Student: Which surface of the target, bacterial ribosomal protein uL23, does this antibody Fv cover? These are the sequences, each numbered sequentially along its chain.

Target: MNRPVSEVLVAPVLSEKSVTMKDTQNRYTFKVCSAANKVDIKKAVETLFKVKVDKVRTMNFMGKMHKVGRYEGRRSDWKKAVVTVKAGQKIDLTDLPK

Starting binder: VH: QVQLQQSRAELARPGASVKMSCKASGYTFPYPFDQWVKQRPGQALEWIGYIIQVFGRVKNNQKFKDKATLTADKSSSTAYMQLSSLTSDDSAVYYCARQESTDVYWGQGTTLTVSS VL: DIVLTQSPAILSVTPGDSVSLSCRASQSVLTNLHWYQQRSHESPRLLITYADDLKSGIPSRFSGNGSGTDFTLNINSVETEDFGMYFCQQDNPRSSTFGGGTKLEIK

The predicted pose of the binder on its target:
């Protein structure tokens, strides 16, 4: 089952580490939907940015326990993806559709 | 596998408008570039513009800014192009094309004839 | 706008010849350059994506190379079904352009 790209890619991750990987290793980090698999993520990136993706790695994160008034709840789980783009190609994150 | 079916050939008079359709069938990843391309007989392909259905974003080649209007109906998986103020120069075959991942799918073309 | 210049405009060959078609971009397109074949009265057919990636179902006599501004489509041992128009295309998330085309015709 294919998912719409907007349901797969949530946001770019722009930390010092992720920017360094982008600049030195052509690897781009995204926050993605926790239900998205590597195939979904590859298709979304290739379609949205018109690049060829070499590799996708994912990391799952469990939401932390949090108190809201008298209730305890868990924040949503989330997933991070590191996408390696084929050599000679680049993603310009300013090219994102609005 | 995606198939694009374009609307039938059109015959129009100068000054009129026509609206062409491009319907996707089969499963499609609905993202992001439904493109339109013009080709006059014996000539090169000429990019008109694209629409990204999920964002409702349209970009036109400047040459076609006032000529072509791109829209889409997400529920029917159909893209539309309206050509206005027709002249004999608008006589051509018009293609739609859809990119999904690294694949590009082309419609069969719609021939427009504008009799002057 | 990025301009793609294809050369030669017409290439007359005999079946069995090997040929190279050129596409030159007015500014770097990295490897975002694609090659299409169009036979008479048919829709364009994608041959090669991203400069050198041969699409499934395309004969191995077709190959591509290049990056930046200079790109080449190679046809090793042209067959009779190969005659027709060849176009290069650059694209990115904001726009697209096509080259003027090269007509491959029988000598």
């Amino acid at each position: 089952m294919n998912r719409p790209v907007s349901e797969v890619l949530v946001a770019p991750v722009l930390s010092e580490k992720s920017v360094t990987m982008k600049d030195t290793q052509n690897r781009y980090t995204f926050k993605v939907c926790s239900a998205a698999n590597k195939v979904d993520i590859k298709k979304a990136v290739e379609t949205l940015f018109k690049v060829k993706v070499d590799k996708v790695r994912t990391m799952n994160f469990m939401g932390k326990m949090h108190k809201v008034g008298r209730y305890e709840g868990r924040r949503s789980d989330w997933k991070k993806a590191v996408v390696t783009v084929k050599a000679g190609q680049k993603i310009d994150l300013t090219d994102l559709p609005k | 596998q995606v198939q694009l079916q374009q609307s039938r050939a059109e015959l129009a008079r100068p000054g009129a408008s026509v609206k062409m359709s491009c319907k996707a069938s089969g499963y499609t990843f609905p993202y992001p570039f439904d493109q339109w391309v013009k080709q006059r007989p014996g000539q090169a392909l000429e990019w008109i513009g694209y629409i990204i259905q999920v964002f409702g974003r349209v970009k036109n080649n400047q040459k076609f800014k006032d000529k072509a209007t791109l829209t889409a109906d997400k529920s029917s998986s159909t893209a539309y192009m309206q050509l206005s103020s027709l002249t004999s120069d608008d006589s051509a075959v018009y293609y739609c094309a859809r990119q999904e991942s690294t694949d590009v799918y082309w419609g069969q073309g719609t021939t427009l004839t504008v009799s002057s | 706008d990025i301009v793609l210049t294809q050369s030669p405009a017409i290439l007359s060959v005999t079946p069995g010849d090997s040929v190279s078609l050129s596409c030159r971009a007015s500014q770097s397109v990295l490897t975002n350059l694609h090659w299409y074949q169009q036979r008479s009265h048919e829709s364009p057919r994608l041959l090669i994506t991203y400069a050198d990636d041969l699409k499934s179902g395309i004969p191995s006599r077709f190959s591509g190379n290049g990056s930046g501004t200079d790109f080449t489509l190679n046809i090793n041992s042209v067959e009779t079904e190969d005659f027709g128009m060849y176009f290069c295309q650059q694209d990115n998330p904001r726009s697209s352009t096509f080259g003027g085309g090269t007509k491959l015709e029988i000598k």

Tutor: It covers the N-terminal stretch around V5, the helix running from K43 to F49, the loop carrying K50 to K52, and C-terminal residues including Q89, D95 and P97. VH lies mainly over the first two, and VL over the rest. Every structure and binding outcome here is computed, and none is measured.

Student: The starting design is our first reference. Its VH F29 packs against target R3, P4, V5, K43 and A44, while VH R57 grazes D95 and P97, and VL L30 grazes G88 and K90. Would VH F29I/R57N with VL L30F be a stronger or a weaker candidate?

Tutor: Weaker, the prediction suggests. VH I29 only brushes N2 and R3, and VL P93 leaves F49 and D95. Isoleucine probably cannot cover what the ring does, though the other edits may contribute.

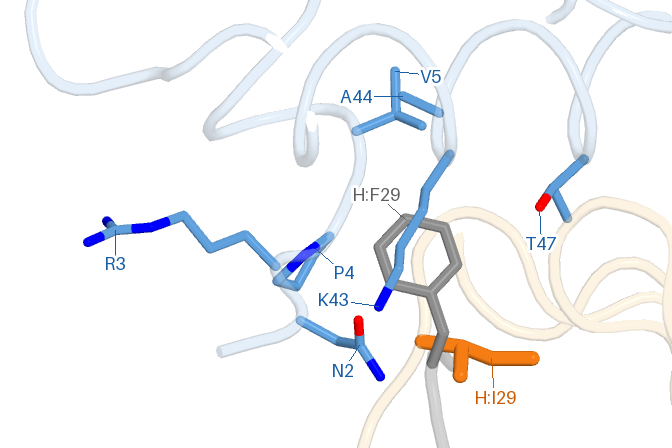
VH F29I near target V5, K43 and A44, with the old side chain gray, the new one orange and target residues blue. Each close-up shows one of several predicted models, with close polar atoms joined by dashes; the discussion ignores those that don't recur across predictions.

Student: The next step is VH F29V/S101Y with VL N32D. Besides changing that ring, it replaces VH S101, which hydrogen-bonds to target E46 and T47, and VL N32, which bonds to the K50 backbone. Is affinity expected to increase?

Tutor: No, a large decrease is expected. The binder has no reliable placement, so new contacts cannot be read. Tyrosine may be too bulky for the serine's spot against the helix, but no edit is isolated.

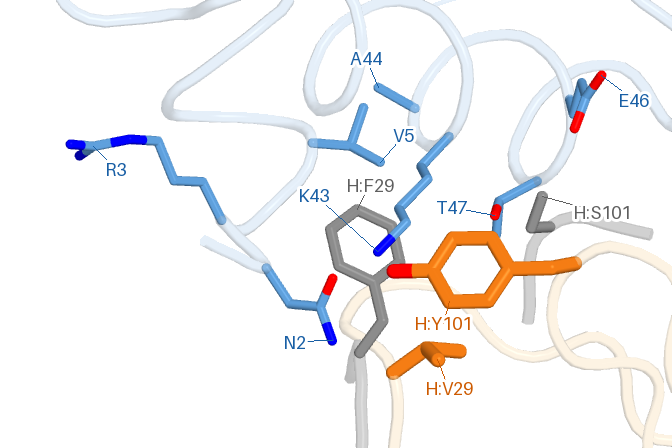
VH S101Y and F29V with target V5, K43, E46 and T47.

Student: VH Y27 rests on target N2, VH Q99 hydrogen-bonds to K50, and VL R94 forms a salt bridge with D95. What is predicted for VH Y27Q/Q99R with VL R94K?

Tutor: Decline. VH Q27 makes no lasting contact, and VL K94 pairs with D92 instead. VH R99 lies against K50 without the hydrogen bond, plausibly because arginine cannot accept one from lysine and carries the same charge.

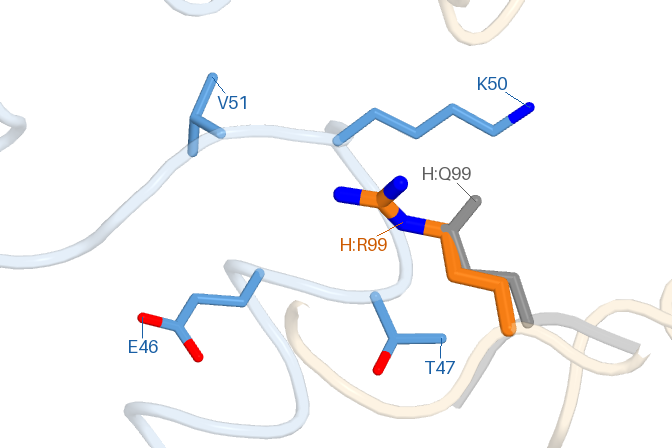
VH Q99R beside target E46, T47 and K50.

Student: VH Y31 covers target V5, S6, T47 and L48, and VH P32 sits on T47. If VH Y31R/P32A and VL R94F, at the D95 bridge, were the only differences, would predicted binding stay the same?

Tutor: No, it would fall sharply. VH R31 loses T47, VH A32 hardly reaches it, and VL F94 touches D95 with no charge to offer. Putting a charge on a largely nonpolar patch while removing a salt bridge could cost twice.

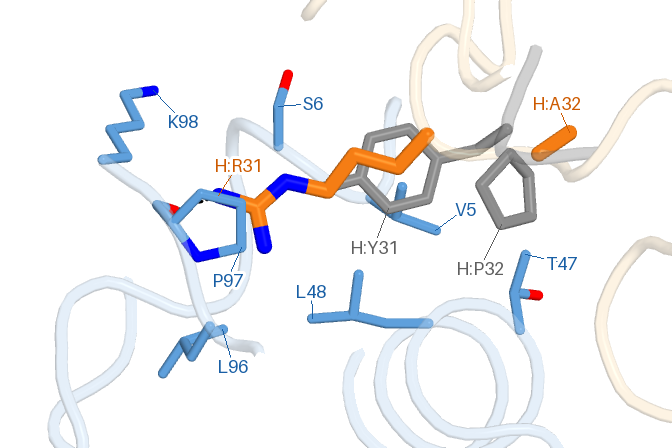
VH Y31R/P32A near target V5, S6, T47 and L48.

Student: VH Y31A with VL D91Q/R94H changes the same tyrosine and arginine, plus VL D91, which forms a salt bridge with target K50. A stronger or a weaker candidate?

Tutor: Weaker, as modelled. VH A31 only skims T47 and VL Q91 only skims K50, while VL H94 hydrogen-bonds to D95. Alanine likely leaves the V5 and L48 patch uncovered, and both salt bridges go too.

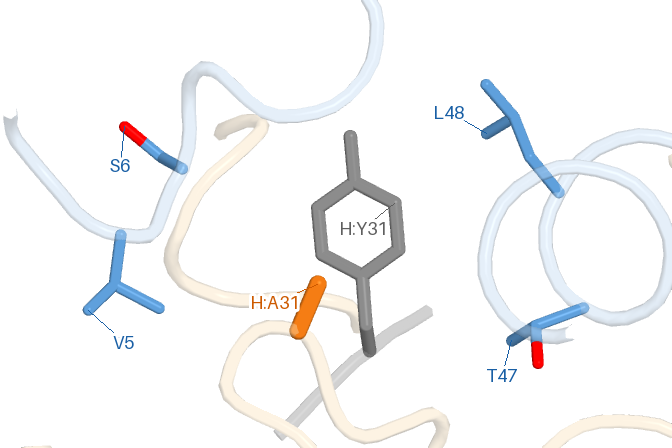
VH Y31A with target V5, S6, T47 and L48.

Student: VH R57 just brushes target D95 and P97. Is VH R57Y alone expected to raise affinity?

Tutor: No, a decrease is expected. Yet the tyrosine packs on P97, and VH P30 and Y31 gain contacts at the target's N-terminus. The contacts don't explain this loss.

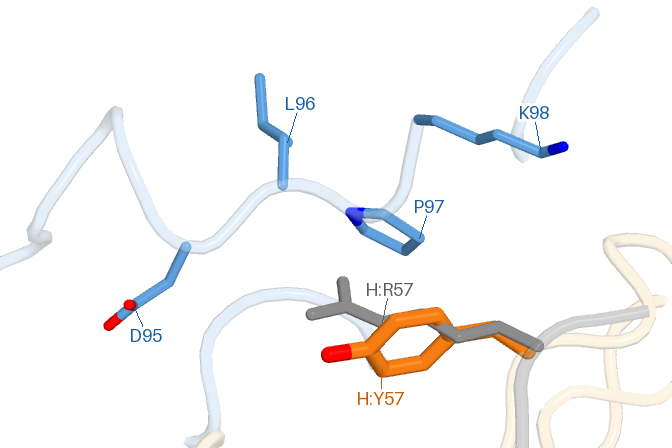
VH R57Y beside target D95 and P97.

Student: VL Y50 lies along target K50, V51, K52 and Q89, hydrogen-bonding to the K50 and V51 backbone. What verdict describes the prediction for VL L30Y/Y50Q with VH S101N, which also changes the leucine near G88 and the serine on E46?

Tutor: Decline, and a steep one, with no trustworthy bound structure. Losing the ring could unseat VL. VH S101 is also replaced in both steps so far that leave the placement uncertain, so it is another suspect.

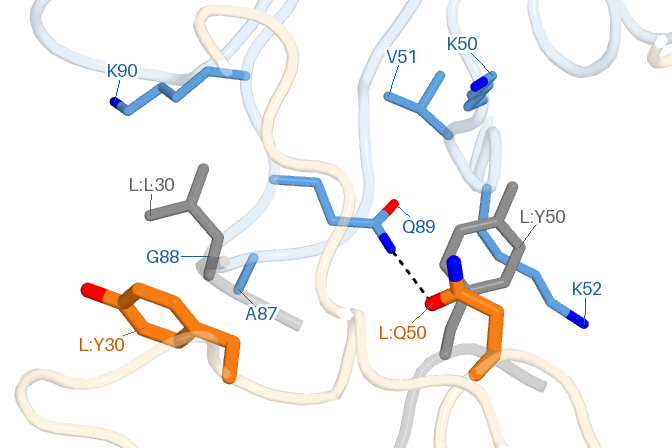
VL Y50Q and L30Y near target K50, V51, K52 and Q89.

Student: VH F33 packs against target K50, VH G56 has no stable contact, and VH R57 is at the edge by P97. With only VH F33I/G56D/R57Y changed, would predicted binding remain the same?

Tutor: Yes, roughly. VH I33 rests on T47, D56 stays clear of the target, and Y57 meets P97. Since R57Y alone is unfavorable, the other edits may compensate. The reference is still the starting design.

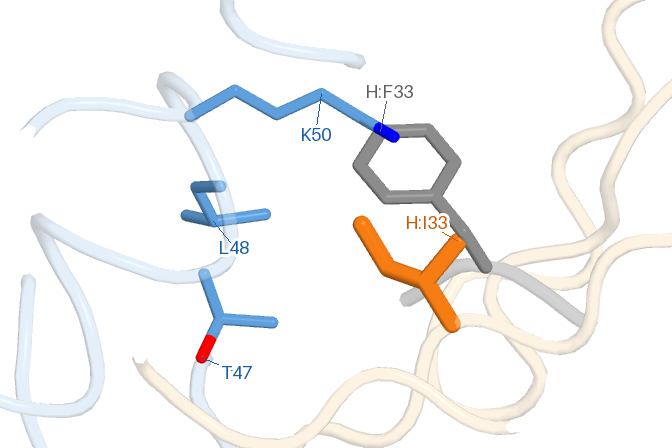
VH F33I with target T47, L48 and K50.

Student: Would VH P32Y, replacing the proline that sits on target T47, make a stronger or a weaker candidate?

Tutor: Stronger, the prediction says, and it becomes the reference. VH Y32 itself scarcely touches T47, but neighboring VH Y31 gains V8, A44 and a hydrogen bond to the L9 backbone. The benefit is probably indirect, with the tyrosine letting the loop settle differently.

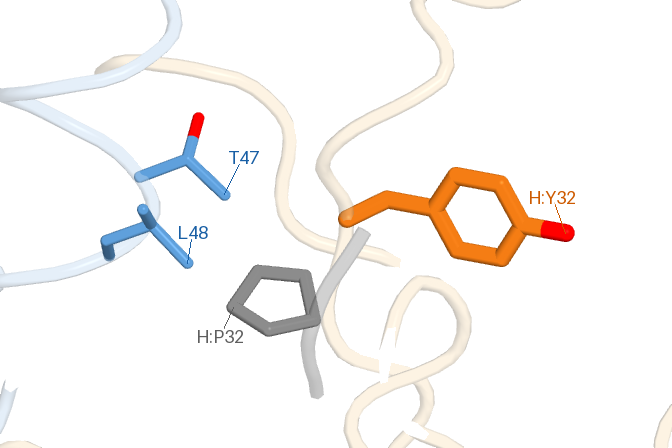
VH P32Y near target T47 and L48.

Student: VH Y31 now spans target S6, V8, L9, A44, T47 and L48. VL T31 hydrogen-bonds to Q89, and VL N92 grazes K50. Is VH Y31L with VL T31I/N92S expected to increase affinity?

Tutor: No, little change is expected. VH L31 fits against V5, A44, T47 and L48, VL I31 against K86 and Q89, and VL S92 remains marginal. VL N32 now bonds to Q89, while VH Q99 loses its bond to K50. New packing may balance lost hydrogen bonds.

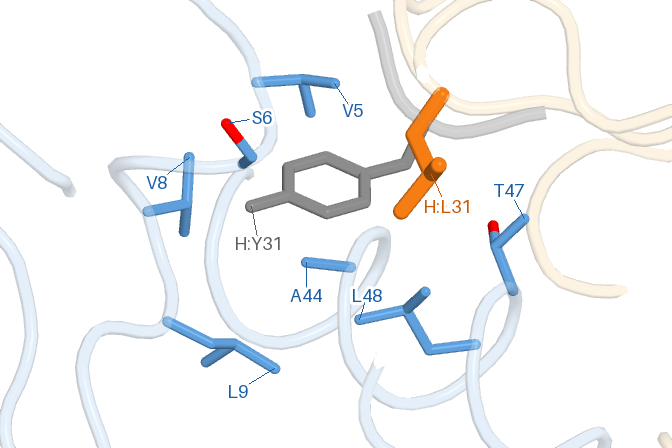
VH Y31L among target V5, V8, A44, T47 and L48.

Student: In the reference, VH F33 contacts target T47 and K50, VH R57 contacts P97, and VL T31 bonds to Q89. What is the predicted effect of VH F33A/R57N with VL T31I?

Tutor: None, or close to it. VH A33 largely withdraws, VH N57 keeps P97, and VL I31 again lies on K86 and Q89. The VL D91 bridge to K50 also disappears. Neither that bridge nor the ring at VH 33 looks essential.

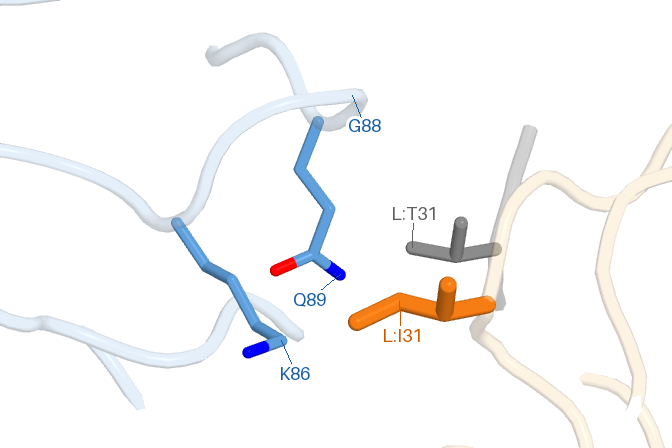
VL T31I beside target K86, G88 and Q89.

Student: VH F55 packs on target L48 and P97, and VL P93 on F49, K50 and D95. If VH Y31M/F55I and VL P93L were the only differences, also replacing the tyrosine over the helix, would predicted binding hold steady?

Tutor: No, it would decrease. VH M31 covers V5, T47 and L48 but misses A44, and VH I55 loses L48. VL L93 keeps the proline's partners, while VH Q99 loses its K50 bond. Thinner coverage around the helix may be responsible.

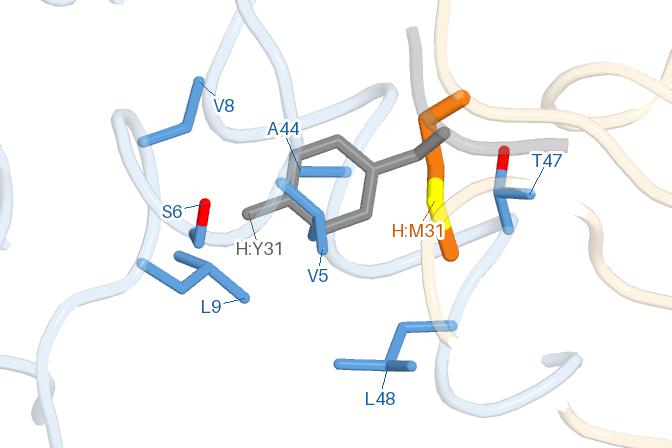
VH Y31M with target V5, A44, T47 and L48.

Student: Next is VH Y31L/F33A with VL T31I, replacing the rings on target T47 and the threonine bonded to Q89. Stronger or weaker?

Tutor: Stronger, by the prediction, so all three edits enter the reference. VH L31 covers V5, A44, T47 and L48, VH A33 barely reaches T47, and VL I31 packs on K86 and Q89. VL N32 bonds to Q89, and VH T102 regains E46. Each edit has appeared in a neutral combination, so the gain may depend on their company; perhaps two smaller VH side chains seat better together.

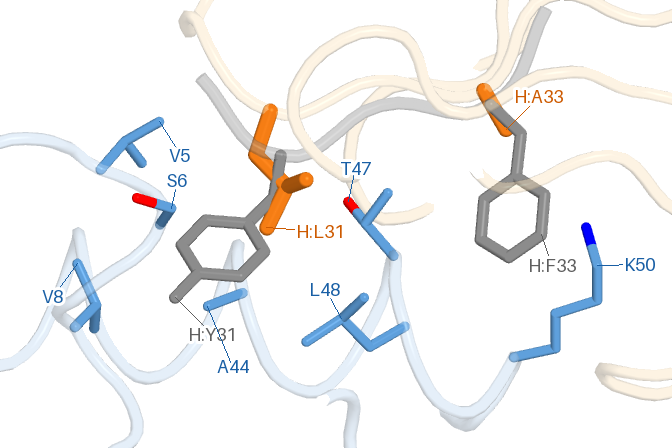
VH Y31L/F33A near target V5, A44, T47, L48 and K50.

Student: VL Y50 still lines target K50 to K52, with VL L30 lightly touching G88 to K90 and VL N92 lightly touching K50. Is VL L30N/Y50A/N92W expected to increase affinity?

Tutor: No, a decrease is expected. VL A50 contacts K86 instead of that loop, N30 and W92 hardly engage, and VL P93 leaves F49 and D95. The likeliest cost is the tyrosine, whose ring and hydroxyl suit lysine stems and exposed backbone.

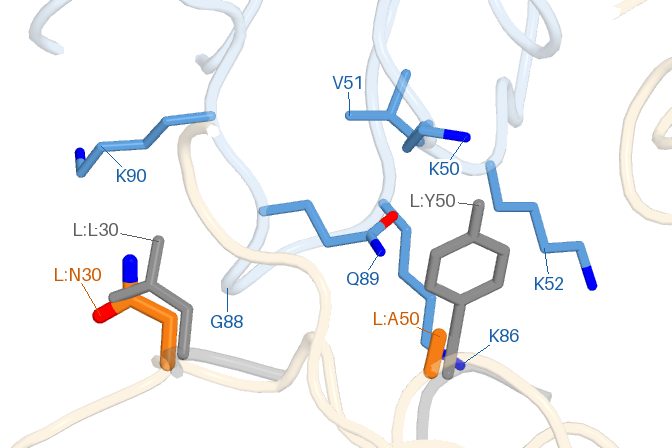
VL Y50A and L30N with target K50, K52, K86 and G88.

Student: VH F29 now lies on target V5, D40 and K43, VH R57 bonds to the D95 backbone, and VL D91 rests on K50. What verdict fits the prediction for VH F29Y/R57N with VL D91V?

Tutor: Improvement, and this becomes the reference. VH Y29 keeps V5 and K43 and hydrogen-bonds to D40. VH N57 only grazes P97, VL V91 has no persistent contact, and VH Q99 gains a bond to the E46 backbone. Adding a hydroxyl while keeping the ring is an attractive explanation, though no variant isolates it.

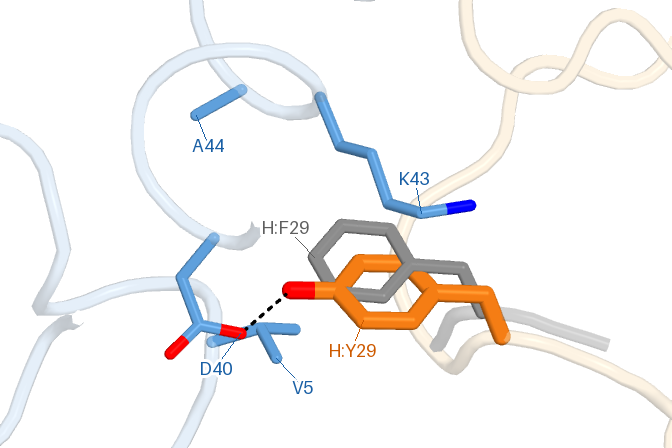
VH F29Y beside target V5, D40 and K43.

Student: VH L31 covers target V5, A44, T47 and L48, VL I31 lies on K86 and Q89, and VL N92 skims K50. With just VH L31Y and VL I31F/N92D, would predicted binding remain the same?

Tutor: No, it would drop greatly, and the binder's position becomes uncertain. Earlier designs accommodate tyrosine at VH 31, so the trouble may lie in the VL edits or in its altered surroundings.

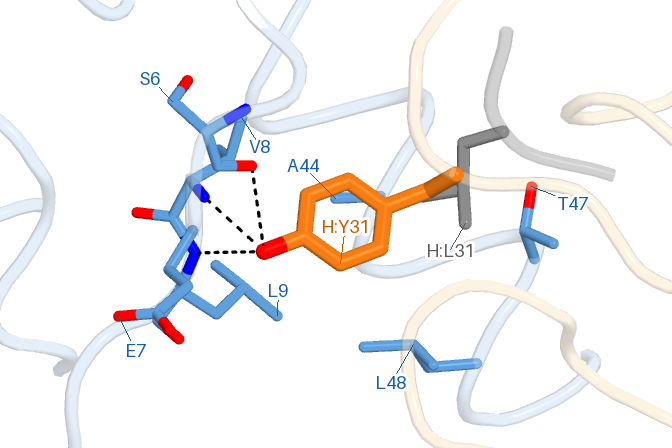
VH L31Y near target V8, A44, T47 and L48.

Student: VH P30 packs on target V5. Would VH P30L be a stronger or a weaker candidate?

Tutor: Weaker, the model suggests. Leucine still touches V5, but VH Y29 no longer does. Proline's rigidity may hold the neighboring ring in place.

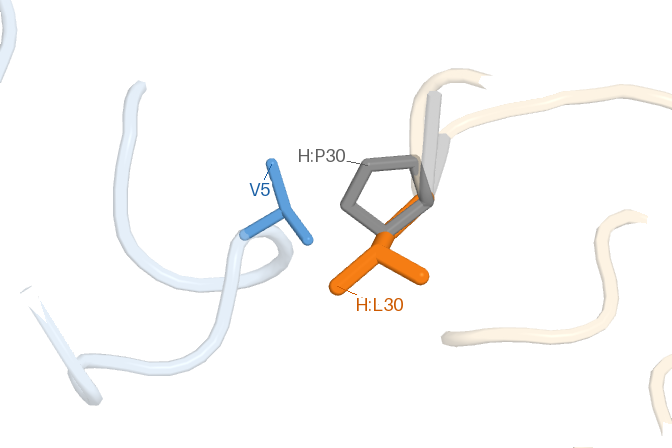
VH P30L beside target V5.

Student: VH E100 forms a salt bridge with target K43, VH A33 grazes T47 and K50, and VH L31 covers the patch between V5 and L48. Is VH L31D/A33G/E100H expected to increase affinity?

Tutor: No, a large decrease is expected. VH D31 leaves the helix and hydrogen-bonds to V5 and S6, G33 loses contact, and H100 touches K43 without the bridge. VH Y29 also loses V5, D40 and K43. Aspartate probably suits the nonpolar patch poorly, and its new bonds seem not to repay the combined losses.

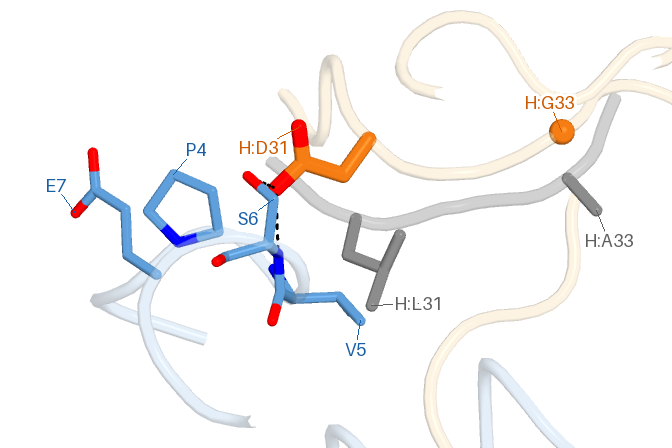
VH L31D/A33G near target P4, V5, S6 and E7, with the old binder superimposed on the new pose.

Student: Which design is best overall?

Tutor: The one carrying VH F29Y/Y31L/P32Y/F33A/R57N and VL T31I/D91V. It is predicted to bind far better than the start, with a confidently modelled interface.

Final binder: VH: QVQLQQSRAELARPGASVKMSCKASGYTYPLYADQWVKQRPGQALEWIGYIIQVFGNVKNNQKFKDKATLTADKSSSTAYMQLSSLTSDDSAVYYCARQESTDVYWGQGTTLTVSS VL: DIVLTQSPAILSVTPGDSVSLSCRASQSVLINLHWYQQRSHESPRLLITYADDLKSGIPSRFSGNGSGTDFTLNINSVETEDFGMYFCQQVNPRSSTFGGGTKLEIK

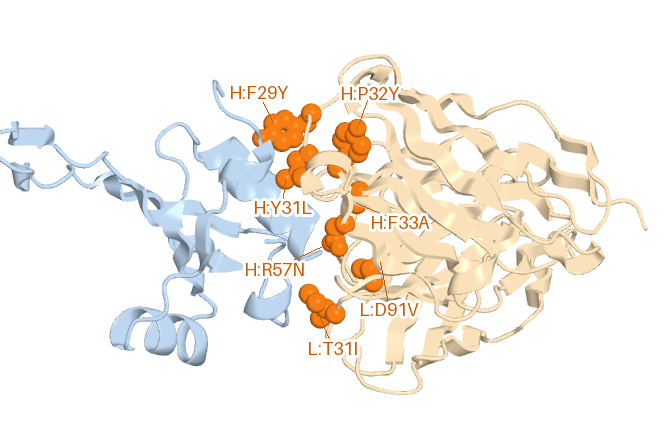
The whole final complex, with the target pale blue, the binder pale orange and side chains that differ from the start as orange spheres.

Student: So what does this target want from a binder?

Tutor: The predictions favor nonpolar cover over target V5, A44, T47 and L48, supplied by leucine at VH 31 with phenylalanine at VH 55 alongside. They favor tyrosine at VH 29 reaching D40, proline at VH 30, and tyrosine at VH 32, where single edits give the clearest evidence for the last two. VH 33 can be small. Along the helix, the best design keeps polar VH Q99 and S101, with acidic VH E100 facing K43.

In VL, they favor tyrosine at 50 along the K50 loop and isoleucine at 31 against K86 and Q89. Aspartates at VL 52 and 53 meet the target's lysines, and VL R94 meets D92 and D95, whereas the acid at VL 91 appears dispensable.

The predictions discourage a charged or tiny side chain at VH 31, enlarging VH S101, and removing the rings at VH 29 or VL 50, though all those warnings come from combined edits.